# Mutating a minibinder against a Rufibacter response regulator

The target is a response regulator from Rufibacter.

Target sequence: MGKVSLFRPLFFNIVKLAKRILLVDDDSSYLFILKHRIARIDASVRMVTAANGAEALGILEGDALRKEMPDIIITDIEMPVMGGIAFTREAARLGLVDFSRTRVILNSQGSRYGSIDWGTDHPGAAFFPKPLTEECLRGIFG

Starting binder sequence: MTKEERKEIIKKLREYGFDIDEDKEGEAEDEIKKFVKNTIDPDDLIPKPNDPEWLKNAKKYFLELYLEEKEKEKEEKEEKQ

Predicted complex (target, then binder):
Amino acid sequence: MGKVSLFRPLFFNIVKLAKRILLVDDDSSYLFILKHRIARIDASVRMVTAANGAEALGILEGDALRKEMPDIIITDIEMPVMGGIAFTREAARLGLVDFSRTRVILNSQGSRYGSIDWGTDHPGAAFFPKPLTEECLRGIFG
Amino acid sequence: MTKEERKEIIKKLREYGFDIDEDKEGEAEDEIKKFVKNTIDPDDLIPKPNDPEWLKNAKKYFLELYLEEKEKEKEEKEEKQ
Repeated sequence: MGKVSLFRPLFFNIVKLAKRILLVDDDSSYLFILKHRIARIDASVRMVTAANGAEALGILEGDALRKEMPDIIITDIEMPVMGGIAFTREAARLGLVDFSRTRVILNSQGSRYGSIDWGTDHPGAAFFPKPLTEECLRGIFG
Repeated sequence: MTKEERKEIIKKLREYGFDIDEDKEGEAEDEIKKFVKNTIDPDDLIPKPNDPEWLKNAKKYFLELYLEEKEKEKEEKEEKQ
């Protein structure tokens, strides 16, 4: 009768962990819609938005003070002030994200970025063209 | 809100990836009502000063739908008393 709890903490953590998502894009309409489309797939996620890479770095600095780190970053590449490539590279350099813990998704209008090898600078990063479809979102969060 | 304004909002929603059937506008409004009822955080419907005009209009429309749904729910509860 005591065996049920032996594996409960591990399975419970896998099933019930709430993901923290950082959405970075200078298009406020896209962010508004994307935030709510993600919530439709998984209402438990904790989302925060930023309009550029500099704002996103500030959010990550606050996260680090609270000993938090996003599970997923979805960022545009071309943004004013600081773009997505510079942002994620600087975040990693400062130790604010760890690519083994944070999944980085580059989401851009430009198709050229889909052919770039992100391997050494952004290991495991994925590219998706805008707009993210429901199918793509389920693949990211499923 | 005018019919034309609603059509523009639906067009923008599709451009940003909201899955709406373009050929049947009546069904599009029903899908938007479900989205508003089940998904939207009403605190996000407060327009921001820097929101583009279409988004300000969309937030107003979503708020109208949200309030209509809440009024229906209130009336249904009162009828059962």

All structures and effects on binding here are computed, and none has been tested experimentally.

## Y16F+F18D

Is Y16F+F18D predicted to improve or spoil binding relative to the starting binder, our initial reference?

Result: It is predicted to spoil it badly. In the reference, binder Y16 hydrogen-bonds to target D27, a bond phenylalanine cannot make. The mutant has no reliable pose, however, and the new charge at binder position 18 may also matter.

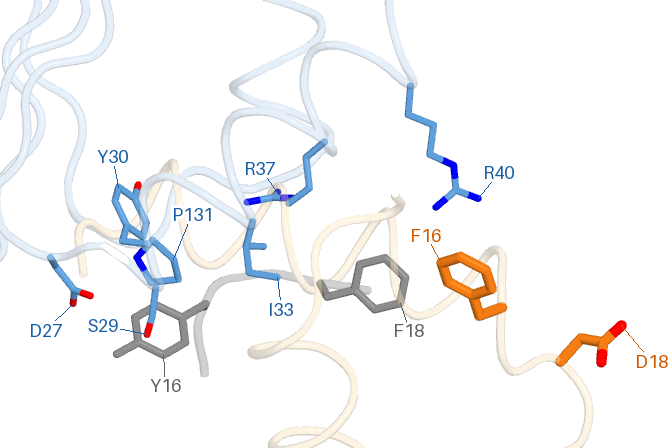
Y16F+F18D overlaid on the reference pose near target D27, Y30 and R37, with old side chains gray, new ones orange and target residues blue. These views use one predicted model apiece and draw its polar contacts as dashes; the text counts only contacts that most of the models share.

## D44L+A58V

Would D44L+A58V make the binder better?

Result: Probably not; predicted binding is far worse. Leucine cannot replace binder D44's salt bridge to target K35 or its hydrogen bond to target H36. Binder A58 has no steady target contact, but with no dependable pose, neither mutation can be singled out.

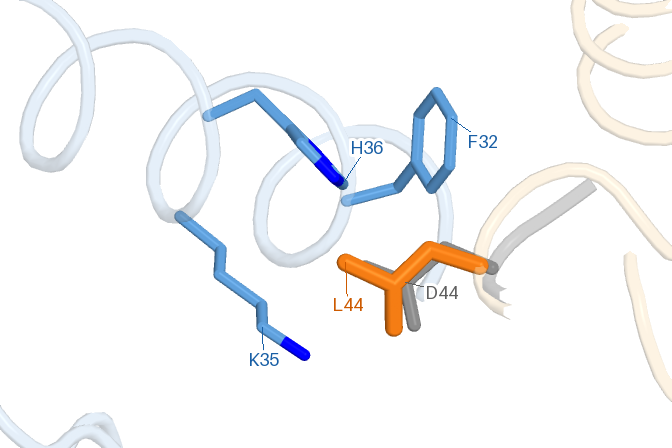
D44L overlaid on the reference pose beside target F32, K35 and H36.

## F18L+D44E

Does F18L+D44E weaken or strengthen predicted binding?

Result: It strengthens predicted binding. Binder L18 rests against target R37, which phenylalanine only grazed. Binder E44 keeps the bonds to target K35 and H36, presenting the same charge on a longer side chain. Either mutation could be responsible, and both enter the new reference.

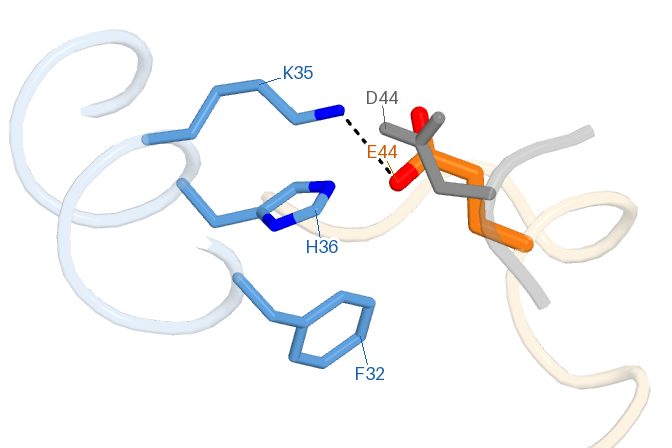
D44E beside target F32, K35 and H36.

## I40Y+W54N

What is the net effect of adding I40Y+W54N to the reference?

Result: A large loss in predicted binding. Binder position 40 trades packing on target H36 for packing and a backbone hydrogen bond at target F32. The smaller binder N54 loses tryptophan's contact with target S29. The binder also shifts, breaking its Y16 bond to target D27, which may outweigh the new contacts.

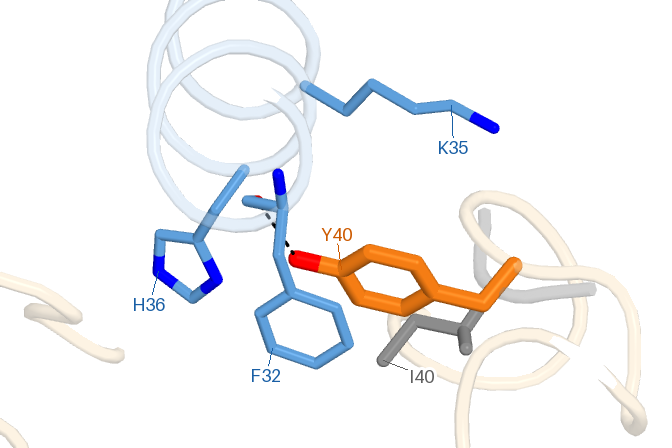
I40Y near target F32, K35 and H36, with the old binder overlaid on the new pose.

## E15K+D41I

Should we expect E15K+D41I to boost binding?

Result: No, expect a steep decline. Binder E15 only brushes target P131, and binder D41 has no steady partner on the target, so contacts do not explain why the mutant lacks a reliable pose.

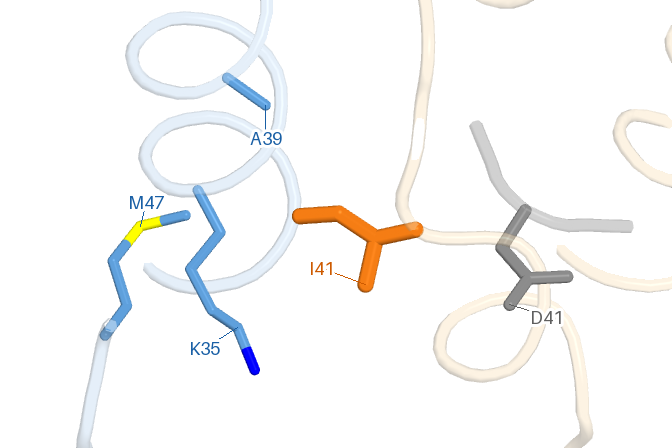
D41I with target K35, A39 and M47.

## L55F+F62M

Could L55F+F62M give the binder a tighter modeled hold?

Result: Yes, a tighter hold is predicted. In the binder's third helix, F55 keeps leucine's contacts with target S29 and F32 and adds I33, while binder M62, like its predecessor, only grazes target F32. The larger ring at 55 plausibly covers this hydrophobic patch better, although its effect is not isolated. Both mutations join the reference.

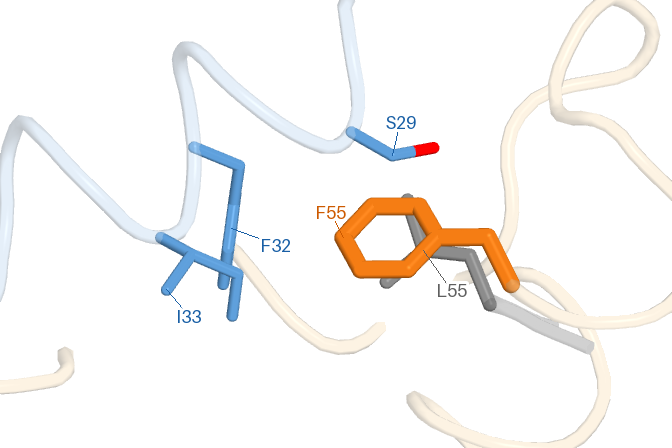
L55F beside target S29, F32 and I33.

## Y16A+E44L

Does Y16A+E44L tend to improve or spoil modeled binding?

Result: It spoils modeled binding severely. Alanine removes the binder ring lying against target D27, S29 and Y30, and leucine removes the charge paired with target K35. Losing both polar anchors may explain why no credible pose emerges.

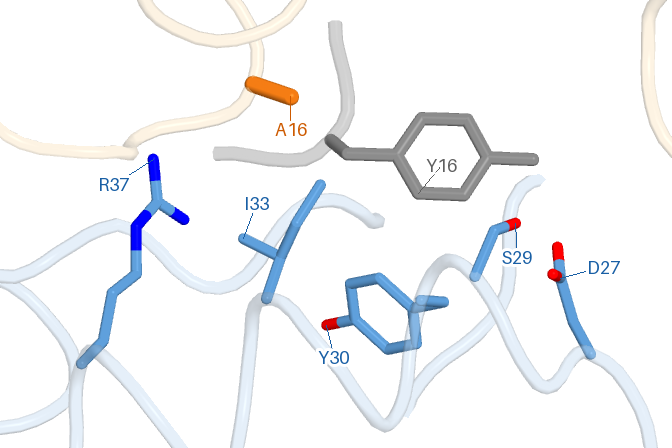
Y16A with target D27, S29, Y30 and I33.

## Y16K+E44M

Would Y16K+E44M make a better binder?

Result: Probably not; it looks far worse in the prediction. Binder K16 forms a salt bridge with target D27 but loses target Y30. Binder M44 touches target F32 and K35 without glutamate's polar bonds, and the pose shifts. The new charge pair apparently cannot compensate.

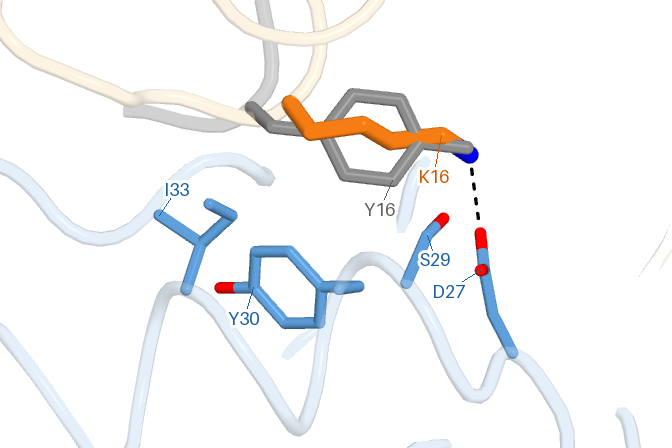
Y16K with target D27, S29, Y30 and I33.

## Y16L+E44L

Does Y16L+E44L weaken or strengthen computed binding?

Result: It greatly weakens computed binding. No trustworthy pose remains. Neither leucine side chain can hydrogen-bond, suggesting that hydrophobic bulk alone is a poor match for target D27, K35 and H36.

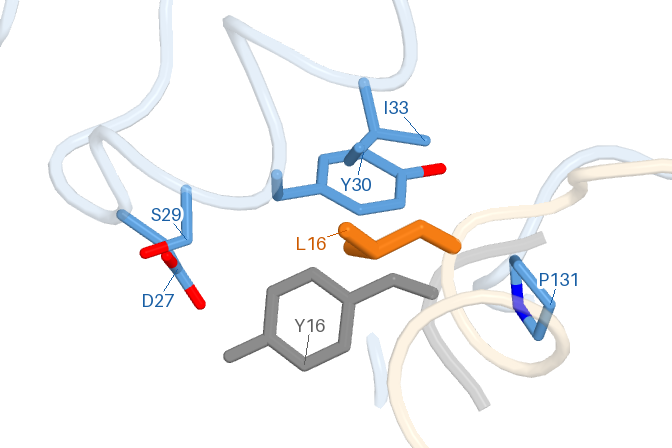
Y16L overlaid on the reference pose near target D27, S29 and Y30.

## K34D+M62W

What is the net effect of K34D+M62W?

Result: A net loss in predicted binding. Binder D34 gains a salt bridge to target R40, and binder W62 reaches target I33. Meanwhile, binder F55 loses target I33 and binder K59 loses target F32, so tryptophan may be displacing useful packing.

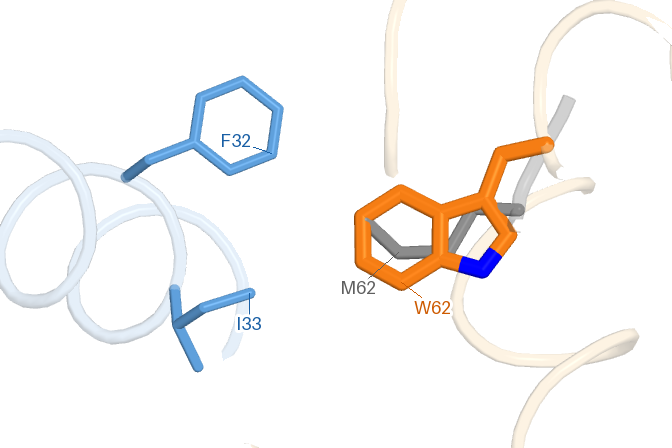
M62W beside target F32 and I33.

## L13W+L45M

Should we expect a boost from L13W+L45M?

Result: No, expect binding to fall sharply. Binder W13 settles against target I33, which leucine only skimmed, but binder L18 loses that contact. In the binder's loop, M45 gives up leucine's packing on target F32. The added bulk seems not to repay these losses.

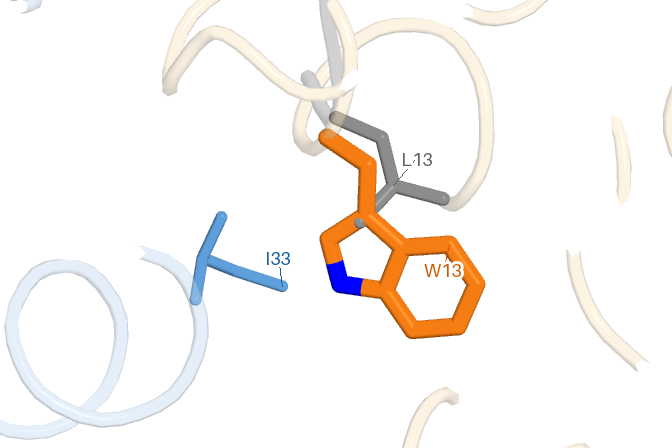
L13W beside target I33.

## F35Y+L45V

Could F35Y+L45V tighten the predicted hold?

Result: No, the predicted hold is much looser. In the binder's second helix, Y35 keeps target H36 but loses R37, while the shorter binder V45 still reaches target F32. Binder L18 also loses target I33 and R37, suggesting that these modest changes disturb packing elsewhere.

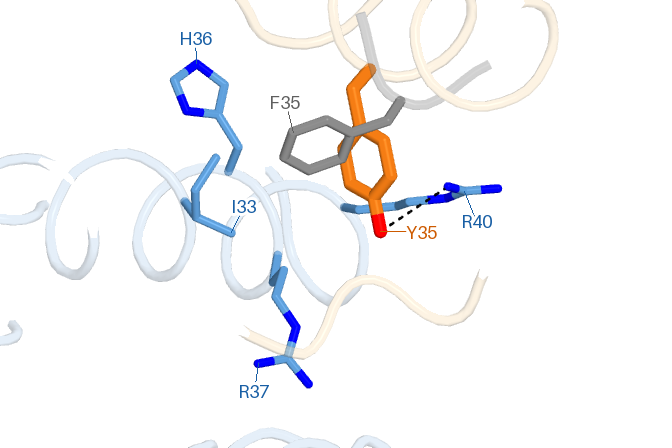
F35Y with target I33, H36, R37 and R40.

## G17Q+M62L

Is G17Q+M62L expected to improve or spoil binding?

Result: It is expected to spoil it badly. In the reference, binder G17 makes a backbone hydrogen bond to target R37, and its loop may need a shape that glycine adopts most easily. The mutant cannot be placed reliably, and M62L, at the edge of target F32, may contribute.

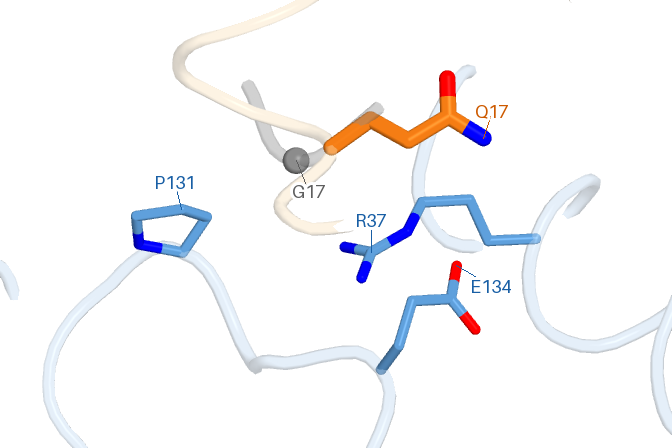
G17Q overlaid on the reference pose near target R37, P131 and E134.

## G17Q+L18D

Would G17Q+L18D improve the binder?

Result: Probably not; modeled binding is far worse. Besides replacing the loop glycine, this design puts a charge where binder L18 meets target I33 and R37. Aspartate probably suits that packing role poorly, though there is no dependable pose to inspect.

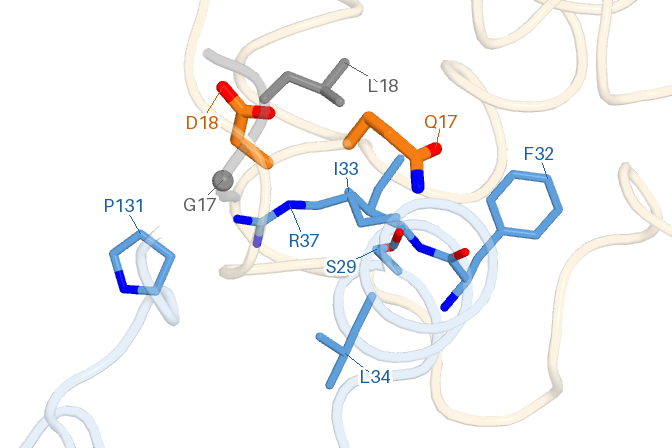
G17Q+L18D overlaid on the reference pose near target I33, R37 and P131.

## Y16K+T39V

Does Y16K+T39V weaken or strengthen predicted binding?

Result: It weakens predicted binding. Binder K16 pairs with target D27 and lies against S29, Y30 and I33, while binder V39 keeps target H36 but loses R40. The decline is milder than with Y16K+E44M, perhaps because binder E44 remains.

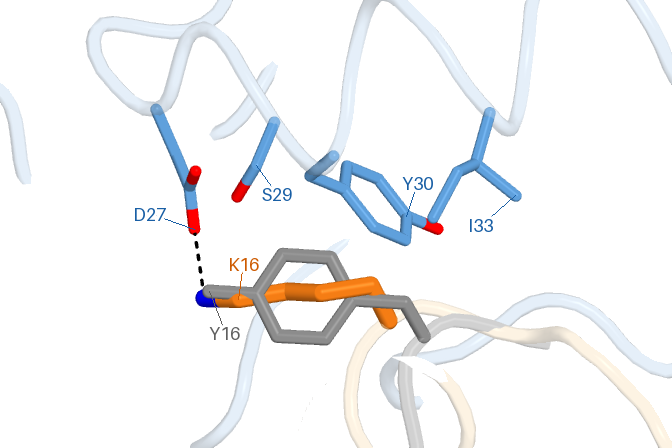
Y16K beside target D27, S29, Y30 and I33.

## Y16T+D19Q

What is the net effect of Y16T+D19Q?

Result: A large loss in computed binding. Binder T16 touches only target I33, apparently too short to bring its hydroxyl to target D27. Binder Q19 loses just a glancing contact with target E134, making position 16 the likelier cause.

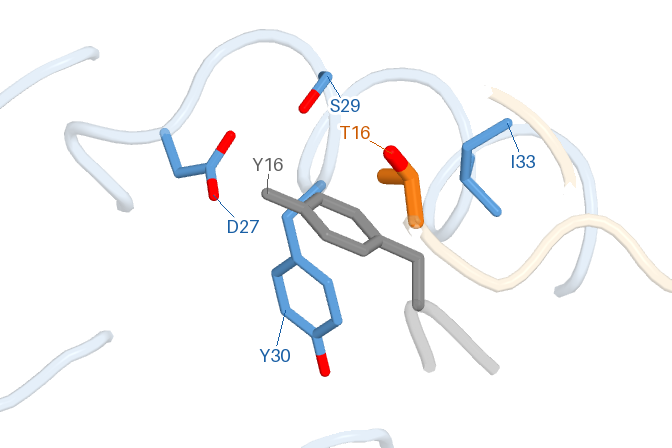
Y16T with target D27, S29, Y30 and I33.

## L45F+M62T

Should we expect L45F+M62T to boost binding?

Result: No, expect a major decline. Binder L45 sits against target F32, which binder M62 grazes. Phenylalanine might crowd that site, and threonine might unsettle the binder's helix, but no reliable pose is available to check either idea.

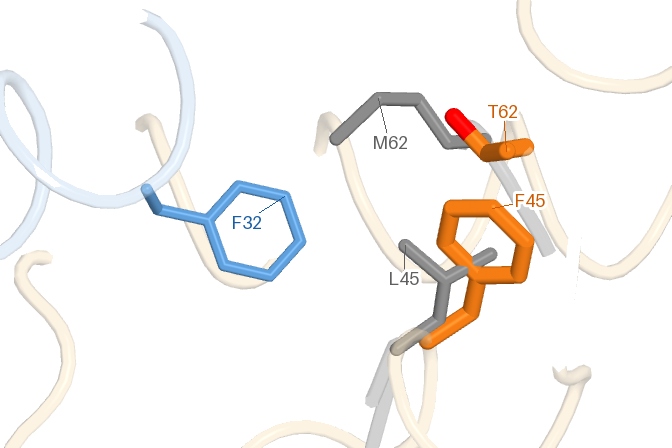
L45F+M62T overlaid on the reference pose beside target F32.

## G17E+M62Y

Could G17E+M62Y give a tighter modeled hold?

Result: No, the modeled hold is far looser. Binder Y62 packs against target F32 and hydrogen-bonds to H36, but binder E17 loses glycine's backbone bond to target R37. The pose shifts and binder Y16 leaves target D27 and S29, probably costing more than the new contacts supply.

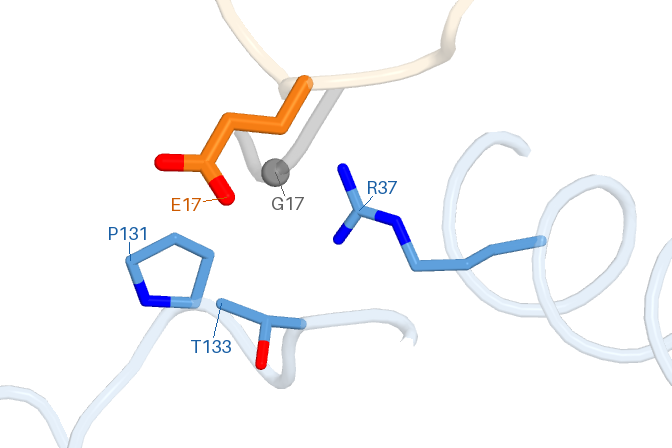
G17E with target R37, P131 and T133.

## F18L+D44E+L55F+F62M

The best design carries these four mutations and is predicted to bind far better than the starting binder.

Final sequence: MTKEERKEIIKKLREYGLDIDEDKEGEAEDEIKKFVKNTIDPDELIPKPNDPEWFKNAKKYMLELYLEEKEKEKEEKEEKQ

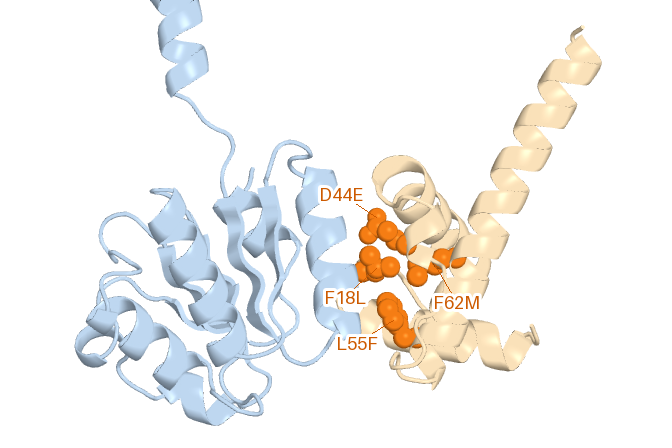
The final complex, with the target pale blue, the binder pale orange and the mutated side chains as orange spheres.

## What this target wants from a binder

The predictions favor hydrophobic cover over target F32 and I33, supplied by binder L18, I40, L45 and F55, with K59 alongside. Binder F35 and T39 lie against target H36, and binder W54 against target S29.

Around this patch they favor polar anchors on the binder: tyrosine at 16, offering both a ring and a hydrogen bond to target D27; glycine at 17, with its backbone bond to target R37; and an acidic residue at 44 for target K35 and H36.

Because the mutations come in pairs, these individual preferences are inferences. Still, the predictions argue against replacing the anchors, putting aspartate at binder position 18, exchanging binder L45, or adding large aromatics at binder positions 13, 40 or 62, where new contacts come with the loss of established ones.